Designing a nanobody against a Nocardia tautomerase

The surface this nanobody covers is a stretch of beta sheet, bordered by a helix and short loops, on a tautomerase enzyme from Nocardia otitidiscaviarum. Every structure and binding outcome described here comes from computation rather than measurement.

The target sequence, possibly one domain of the enzyme, is: MGHPGSQYYNPDLRPDEIDTLLRTNYLLVQASRAALGLISSEIVGMAVEPRPGAIVIHVAATRETPALAEDLDDIVSDLHASLSGGPEQNSVIITRVHRGWPDATWHSGSYAPFYIAKPDDD

The starting nanobody is: QVQLQESGGGLVQPGGSLRLSCAASGLTFSTYNMGWFRQAPGKEREFVAMITSNGGFTDYADSVKGRFTISRDNGKNTVYLQMDSLKPEDTAVYYCAATSRKSFSSTINSSWNSWGQGTQVTVSS

Modelled complex:
């Protein structure tokens, strides 16, 4: 029999791909929790992009306001605190604001989205 | 005191190239993340490019991606912006910025602690 949870692994993944997936999943959980209560209506998408020595939090925003800047600082501060004492404690955390809605590139490559707003029904 | 000095600006024709340099002093350069911003007349200062202290991550504004390249030489305490395929809309004062913060918003001006005086880039026939 396999490991508990083996049904959740792609069996073709190489060991380095598994390590990347584990890091990404760890950071997804921490970033999602850090964003709780801080996702204002201007924010229409959020994704984590792990990089060597860095964690990039991509933010799609329809407006860039001082309140957005404060919310992003609070999210990053909460994330930094939650990573303390762990394997990412020395990683630099960068928010990158993208004007507008997430496009197709948010579903390709290195982005791991954890929030996409529901468009208005109008 | 951290001091940043840009150079390499000038007048260039559309389709041309320029290389900007930013020399840094008064800092341990290898611990600083570096960026370039620009400000056209009557507009807000906007993000252009950034490079992390270890060089492991670079990013660009969508309007310059594929045309501009940021790099750094820690031995010379200098960050560069290679600007190719220049367009009239690239005309602006270009500013070098630096931060040693471990968490910051790359596109938000107030996240950057130190700024240069700027160098003018004019793209015109």
């Amino acid at each position: 029999m396999g490991h508990p949870g083996s049904q959740y692994y792609n069996p073709d993944l190489r060991p380095d791909e598994i390590d990347t997936l584990l890091r990404t999943n760890y950071l997804l959980v921490q970033a999602s929790r850090a964003a709780l209560g801080l996702i204002s209506s201007e924010i229409v998408g959020m994704a984590v992009e792990p990089r060597p020595g860095a964690i990039v939090i991509h933010v799609a925003a329809t407006r860039e306001t001082p309140a957005l800047a404060e919310d992003l600082d609070d999210i990053v501060s909460d994330l930094h605190a939650s990573l303390s004492g762990g394997p990412e404690q020395n990683s630099v955390i960068i928010t990158r604001v993208h004007r507008g809605w997430p496009d197709a590139t948010w579903h390709s490559g290195s982005y791991a989205p954890f929030y996409i707003a529901k468009p208005d029904d109008d | 005191q951290v001091q940043l000095q840009e150079s390499g600006g000038g007048l260039v024709q559309p389709g041309g190239s320029l290389r900007l340099s930013c020399a840094a002093s008064g800092l341990t350069f290898s611990t600083y993340n570096m960026g370039w911003f620009r400000q056209a007349p009557g507009k807000e200062r906007e993000f252009v490019a950034m490079i992390t202290s270890n060089g492991g991550f670079t990013d660009y504004a969508d309007s310059v991606k594929g045309r501009f390249t940021i790099s750094r030489d820690n031995g010379k305490n200098t960050v560069y912006l290679q600007m190719d395929s220049l367009k009239p809309e690239d005309t602006a004062v270009y500013y070098c910025a630096a931060t040693s913060r471990k968490s910051f918003s790359s596109t938000i001006n107030s996240s950057w602690n130190s700024w240069g005086q700027g160098t003018q880039v004019t793209v015109s026939s």

Numbering is sequential along each chain, with no antibody scheme applied. At the start, the binder's CDR3 loop pairs with a target strand through backbone hydrogen bonds, joining binder Lys102, Phe104 and Ser106 to target Ile93 and Thr95. In the CDR2 loop, Phe57 lies against the sheet and Asp59 forms a salt bridge with target Arg96. Each step makes substitutions in the running best, initially this starting nanobody.

What happens with Ile108Val/Ser111Tyr, both in CDR3? The score is essentially unchanged, so the starting design stays. The shorter valine gives up isoleucine's contact with target Ala69, while tyrosine reaches target Asp73 with a hydrogen bond that serine lacked. The loss and the gain may offset each other.

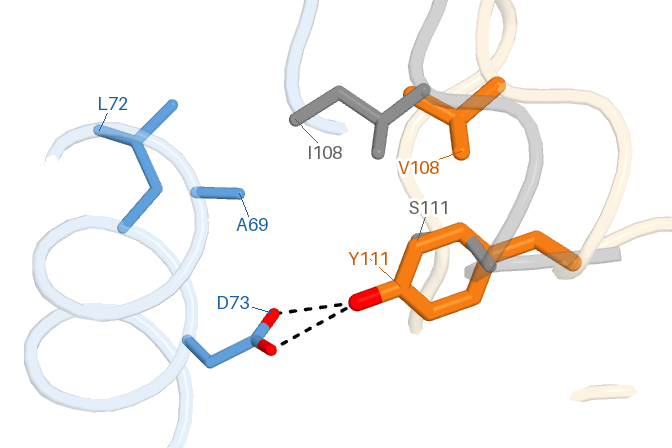
Ile108Val/Ser111Tyr near target Ala69, Leu72 and Asp73, with old side chains gray, new ones orange and target residues blue. Only one of the repeated predictions is pictured each time, with dashes for its possible hydrogen bonds; the text goes by what most predictions agree on, which may be fewer bonds.

How does Lys102Arg/Ser106Ala, also in CDR3, compare? It comes out about level and is not kept. Arginine adds hydrogen bonds to target His80 and the Gln89 backbone, while alanine lacks the hydroxyl that bonded to the backbone of target Thr95. Both positions retain their backbone pairing.

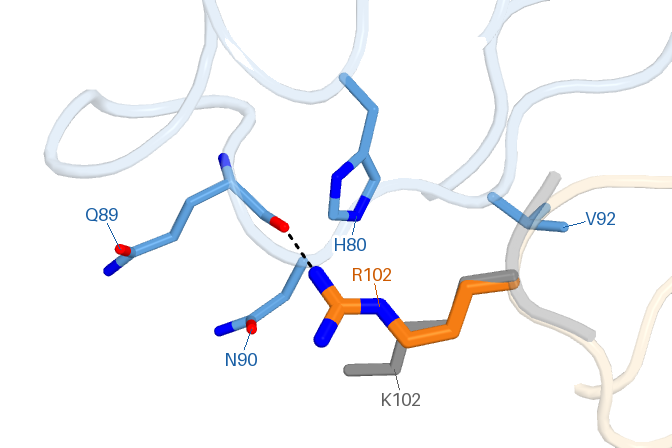
Lys102Arg beside target His80, Gln89 and Asn90.

What does Phe57Leu do in CDR2? It is expected to hurt. The phenylalanine ring spans target Arg51, Val56 and Ile94, whereas leucine holds only Arg51, and binder Phe104 also loses touch with target Val92. This patch seems to call for a broad, flat side chain.

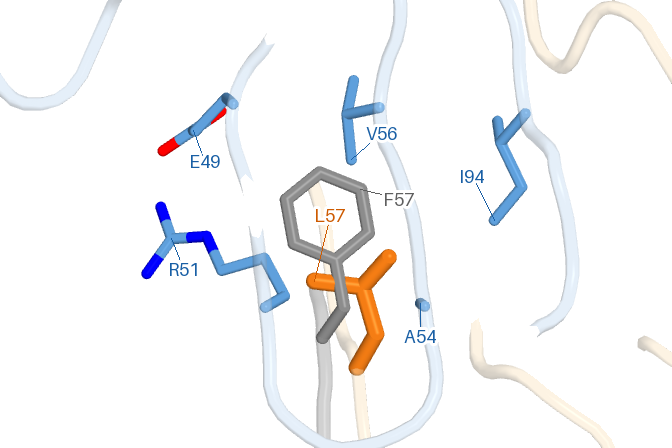
Phe57Leu with target Arg51, Val56 and Ile94.

And Thr52Phe/Phe104Trp, which enlarges one residue in CDR2 and one in CDR3? The result is far inferior by the score. Thr52 only grazes target Val92 and Ile94, the pair on which Phe104 rests. Two larger rings might crowd that spot, but the variant has no reliable modelled placement in which to check.

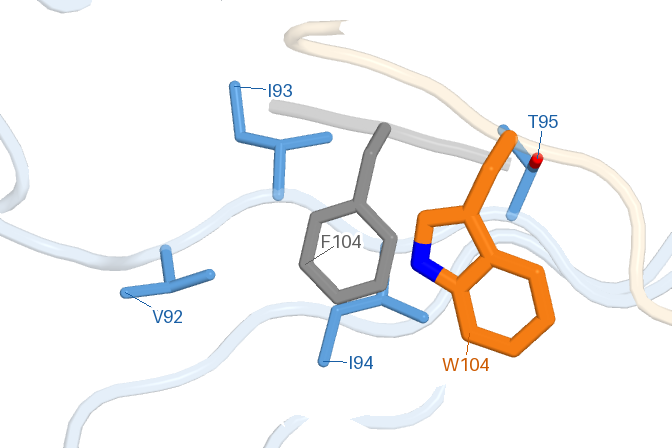
Phe104Trp by the target strand from Val92 to Thr95.

Where does Gly56Asp/Phe104Asn, in the same two loops, leave the design? It falls far below the running best by the score, and its position on the target becomes uncertain. Asparagine is a small, polar replacement for a ring covering target Val92 and Ile94. That is a plausible cost, though replacing flexible glycine near target Arg51 and Pro52 could matter too.

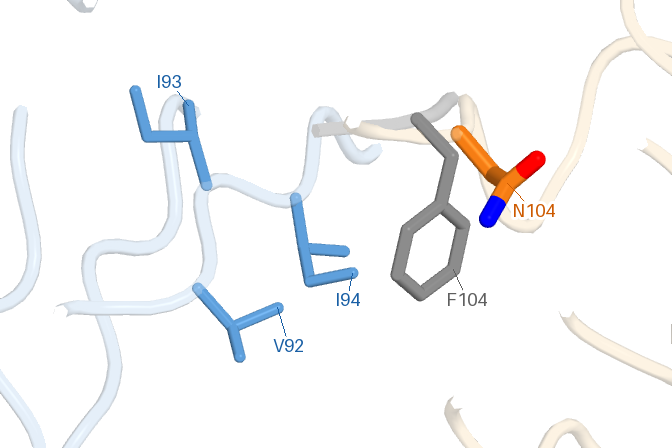
Phe104Asn with target Val92, Ile93 and Ile94.

What comes of Ser105Trp/Ser106Val in the middle of CDR3? This step is expected to hurt greatly. Both serines hydrogen-bond to target Thr95, and once they are replaced no dependable complex emerges. Lost hydroxyls or added bulk may disturb the strand pairing.

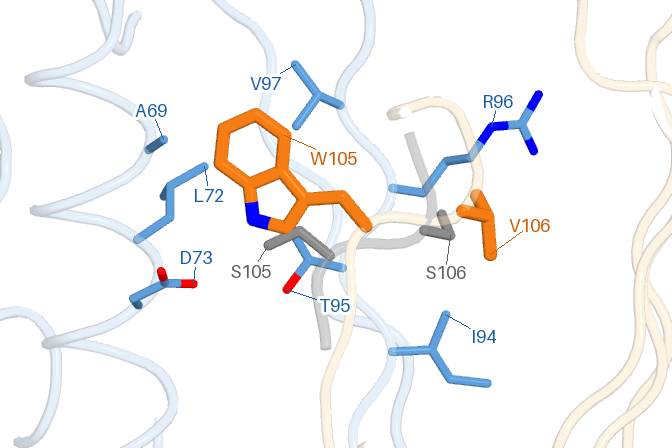
Ser105Trp/Ser106Val near target Leu72, Asp73 and Thr95.

How does the design respond to Phe104Leu/Ser106Gly, trimming two CDR3 side chains? By the score, it is inferior. Leucine keeps the backbone bonds and the contact with target Ile94 but misses Val92, and glycine no longer bonds to target Thr95. New contacts, from binder Met50 to target Ile94 and binder Asp62 to target Arg96, apparently do not compensate.

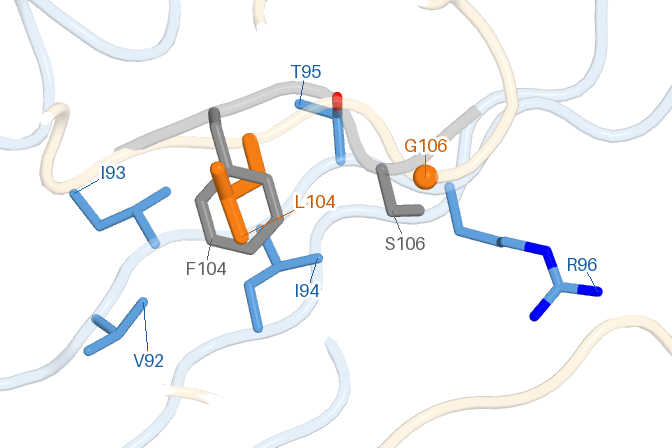
Phe104Leu/Ser106Gly along target Val92 to Arg96.

What about Phe57Gln/Ser105Ala, spanning CDR2 and CDR3? The pair is expected to hurt severely, and the binder can no longer be placed with confidence. Glutamine removes the aromatic cover from target Arg51, Val56 and Ile94, while alanine removes a hydroxyl that bonded to target Thr95. Either loss could be responsible.

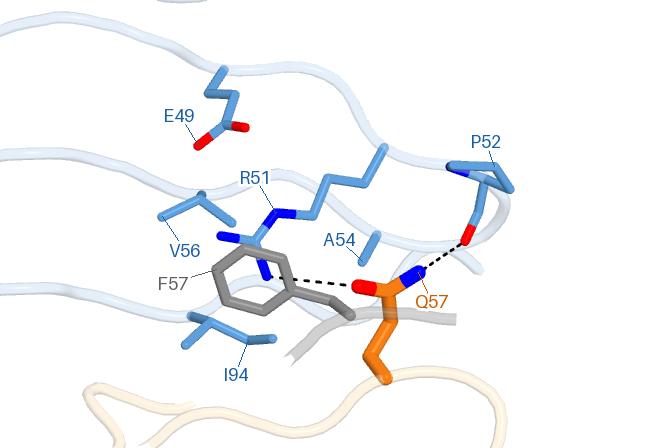
Phe57Gln among target Arg51, Val56 and Ile94.

What follows from Asp59Ala/Ser111Ala, one alanine in each of those loops? The variant is far inferior by the score, with no trustworthy bound arrangement. Alanine cannot reproduce the salt bridge from Asp59 to target Arg96. Since Ser111 has no lasting target contact, the missing charge is the likelier cause, although it is not tested alone.

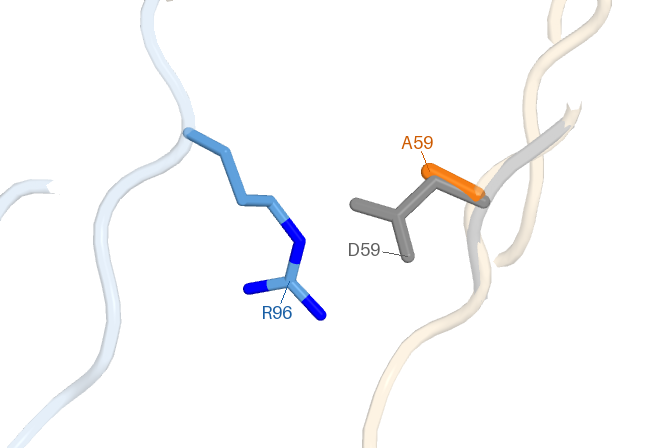
Asp59Ala near target Arg96, with the variant laid onto the earlier design's pose.

How does Lys102Arg/Ile108Trp fare in CDR3? It is expected to help, and it becomes the running best. Arginine keeps the backbone bond to target Ile93, adds a hydrogen bond to the Gln89 backbone and leans on Asn90. Where isoleucine met only target Ala69, tryptophan covers Leu68, Ala69, Leu72 and Val97 and hydrogen-bonds to Glu64. Its large ring appears to suit this nonpolar patch between helix and sheet, but the credit belongs to the pair.

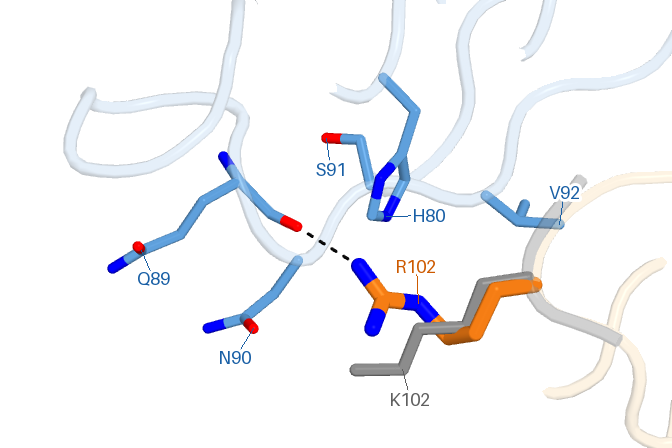
Lys102Arg with target His80, Gln89 and Asn90.

With those two carried forward, what does Phe57Ile do in CDR2? It is expected to hurt a great deal. Isoleucine touches target Arg51, Ala54 and Ile94 but gives up Val56, and binder Ser103, Thr107 and Trp108 each lose a contact. As with leucine, being hydrophobic seems insufficient without the ring's shape.

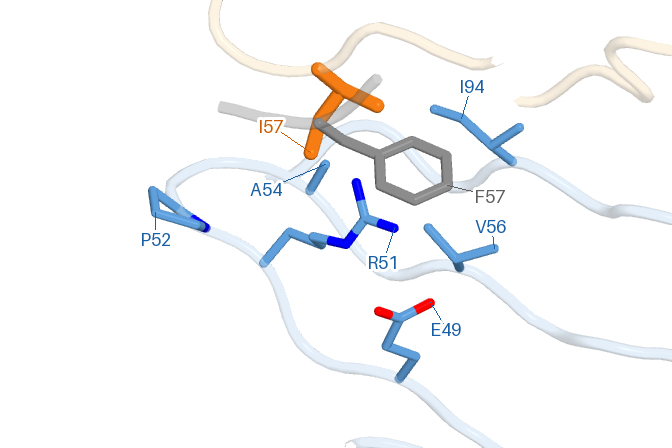
Phe57Ile beside target Arg51, Ala54, Val56 and Ile94.

What is the effect of Met50Leu/Ser103Ile, in CDR2 and CDR3? The score marks it as far inferior. Leucine settles against target Ile94, which methionine only brushed, and isoleucine adds target Val76 and His80 to serine's contact with Ile93. Binder Asp59 stops packing against target Arg96, but the contacts do not readily explain so large a decline.

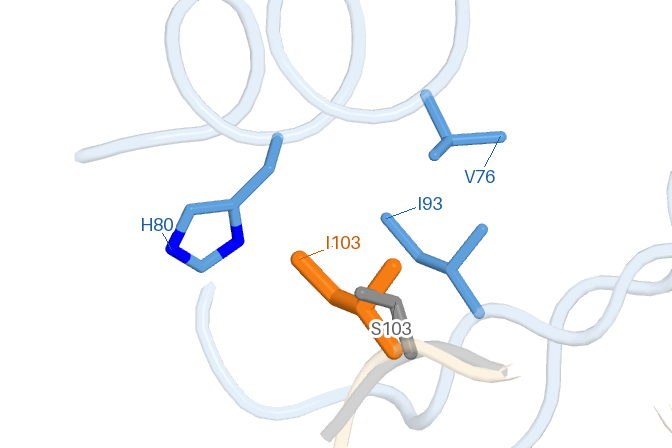
Ser103Ile with target Val76, His80 and Ile93.

And Asp59Asn/Phe104Leu, again across CDR2 and CDR3? This combination is expected to hurt badly, leaving the binding geometry unresolved. Asparagine resembles aspartate in shape but lacks the charge that pairs with target Arg96, and leucine offers less surface to target Val92 and Ile94. The earlier Leu104 variant kept a defined pose, which casts suspicion on the lost charge.

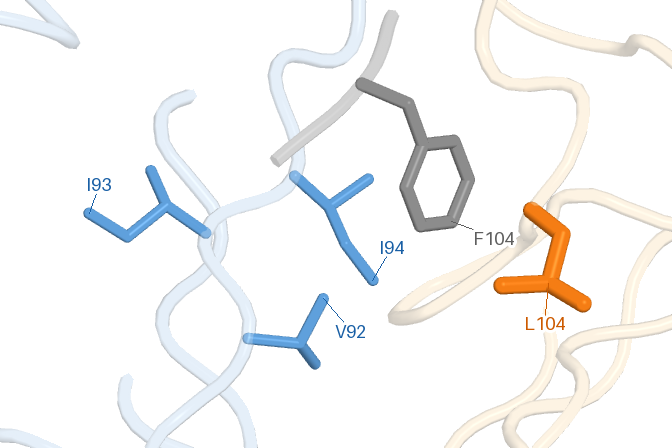
Phe104Leu near target Val92 and Ile94, with the variant laid onto the earlier design's pose.

How does Gly56Asn/Ser103Tyr, enlarging a residue in each loop, turn out? It is inferior by the score. Asparagine meets target Pro52 more fully than glycine did, and tyrosine reaches beyond target Ile93 to Val76, Ser77 and His80. Meanwhile binder Trp108 loses its bond to target Glu64. Bulk at position 103 may shift CDR3 unfavorably even as it adds contacts.

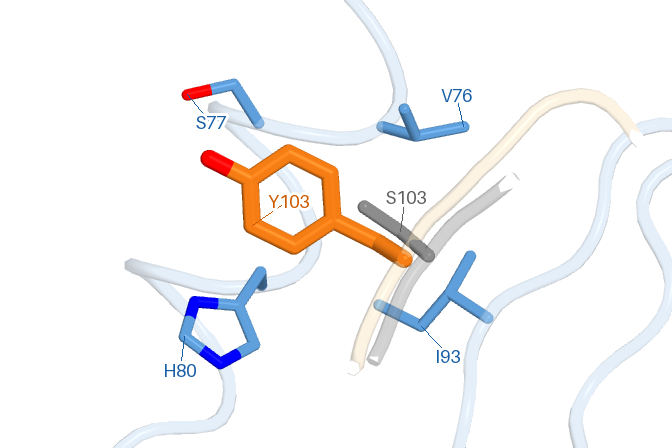
Ser103Tyr beside target Val76, Ser77, His80 and Ile93.

What does the single CDR3 substitution Thr107Tyr bring? It is expected to hurt markedly. Tyrosine keeps threonine's contact with target Arg96 and adds a hydrogen bond to it, but the neighboring binder Trp108 lets go of target Glu64 and Val97. Accommodating one ring may unseat the next.

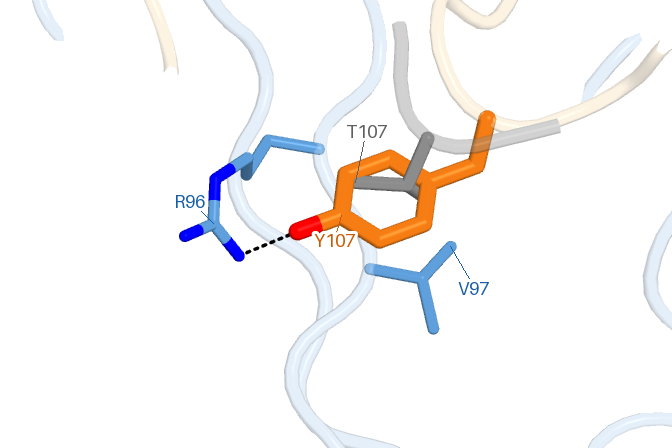
Thr107Tyr with target Arg96 and Val97.

Where does Asn54Ser/Arg101Tyr, in CDR2 and CDR3, stand? By the score it is far inferior to the running best. The shorter serine loses asparagine's hydrogen bond to the backbone of target Pro52, while position 101 only skims target Val92 with either side chain. The lost bond is the visible suspect, though an effect of Tyr101 on loop shape remains possible.

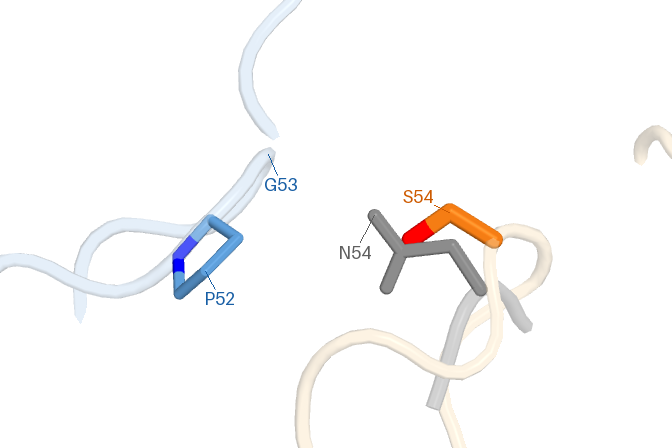
Asn54Ser near target Pro52 and Gly53.

What happens with Asn33His in CDR1? The design is superior by the score, and the substitution is carried forward. Asparagine hardly reaches target Val92, whereas the histidine ring rests against it, probably filling out the edge of the patch that binder Phe104 covers. Binder Arg102 also comes to lie against target His80.

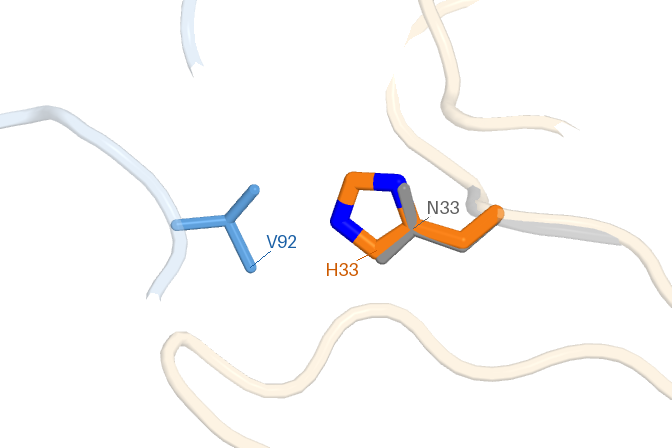
Asn33His beside target Val92.

How does Gly56Leu/Phe57Tyr, at adjacent CDR2 positions, compare? It is expected to help, and both substitutions join the running best. Leucine preserves glycine's backbone hydrogen bond to target Arg51 and adds nonpolar contact with Pro52. Tyrosine covers target Arg51, Val56 and Ile94 as phenylalanine did, consistent with a preference for an aromatic ring. Their separate contributions are unknown.

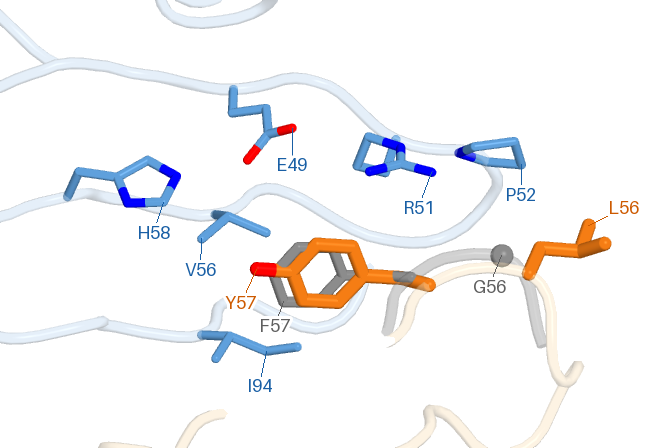
Gly56Leu/Phe57Tyr with target Arg51, Pro52, Val56 and Ile94.

The best design overall carries Asn33His/Gly56Leu/Phe57Tyr/Lys102Arg/Ile108Trp. It is far superior to the start by the score, and its interface is predicted with confidence.

Its sequence is: QVQLQESGGGLVQPGGSLRLSCAASGLTFSTYHMGWFRQAPGKEREFVAMITSNGLYTDYADSVKGRFTISRDNGKNTVYLQMDSLKPEDTAVYYCAATSRRSFSSTWNSSWNSWGQGTQVTVSS

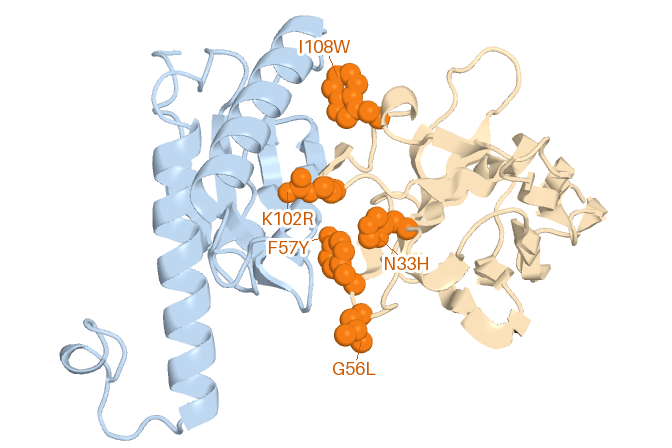
The whole final complex, with the target pale blue, the binder pale orange and side chains that differ from the start as orange spheres.

What, then, does this target want from a binder? The predictions favor a CDR3 backbone paired with target Ile93 and Thr95, with phenylalanine at binder position 104 over target Val92 and Ile94, and small hydroxyl-bearing residues at binder positions 105 and 106. In CDR2 they favor an aromatic ring at 57, a negative charge at 59 facing target Arg96, and asparagine at 54 to reach the target Pro52 backbone. Around that core they favor histidine at 33, leucine at 56 together with tyrosine at 57, and arginine at 102 together with tryptophan at 108, whose ring lies on target Leu68, Ala69 and Val97.

The predictions argue against leucine or isoleucine at binder position 57 and tyrosine at 107. On the less direct evidence of paired substitutions, they also discourage replacing Phe104, neutralizing Asp59 or enlarging Ser103. Added contacts alone are a poor guide here, since several variants gain them and are still predicted to bind less well.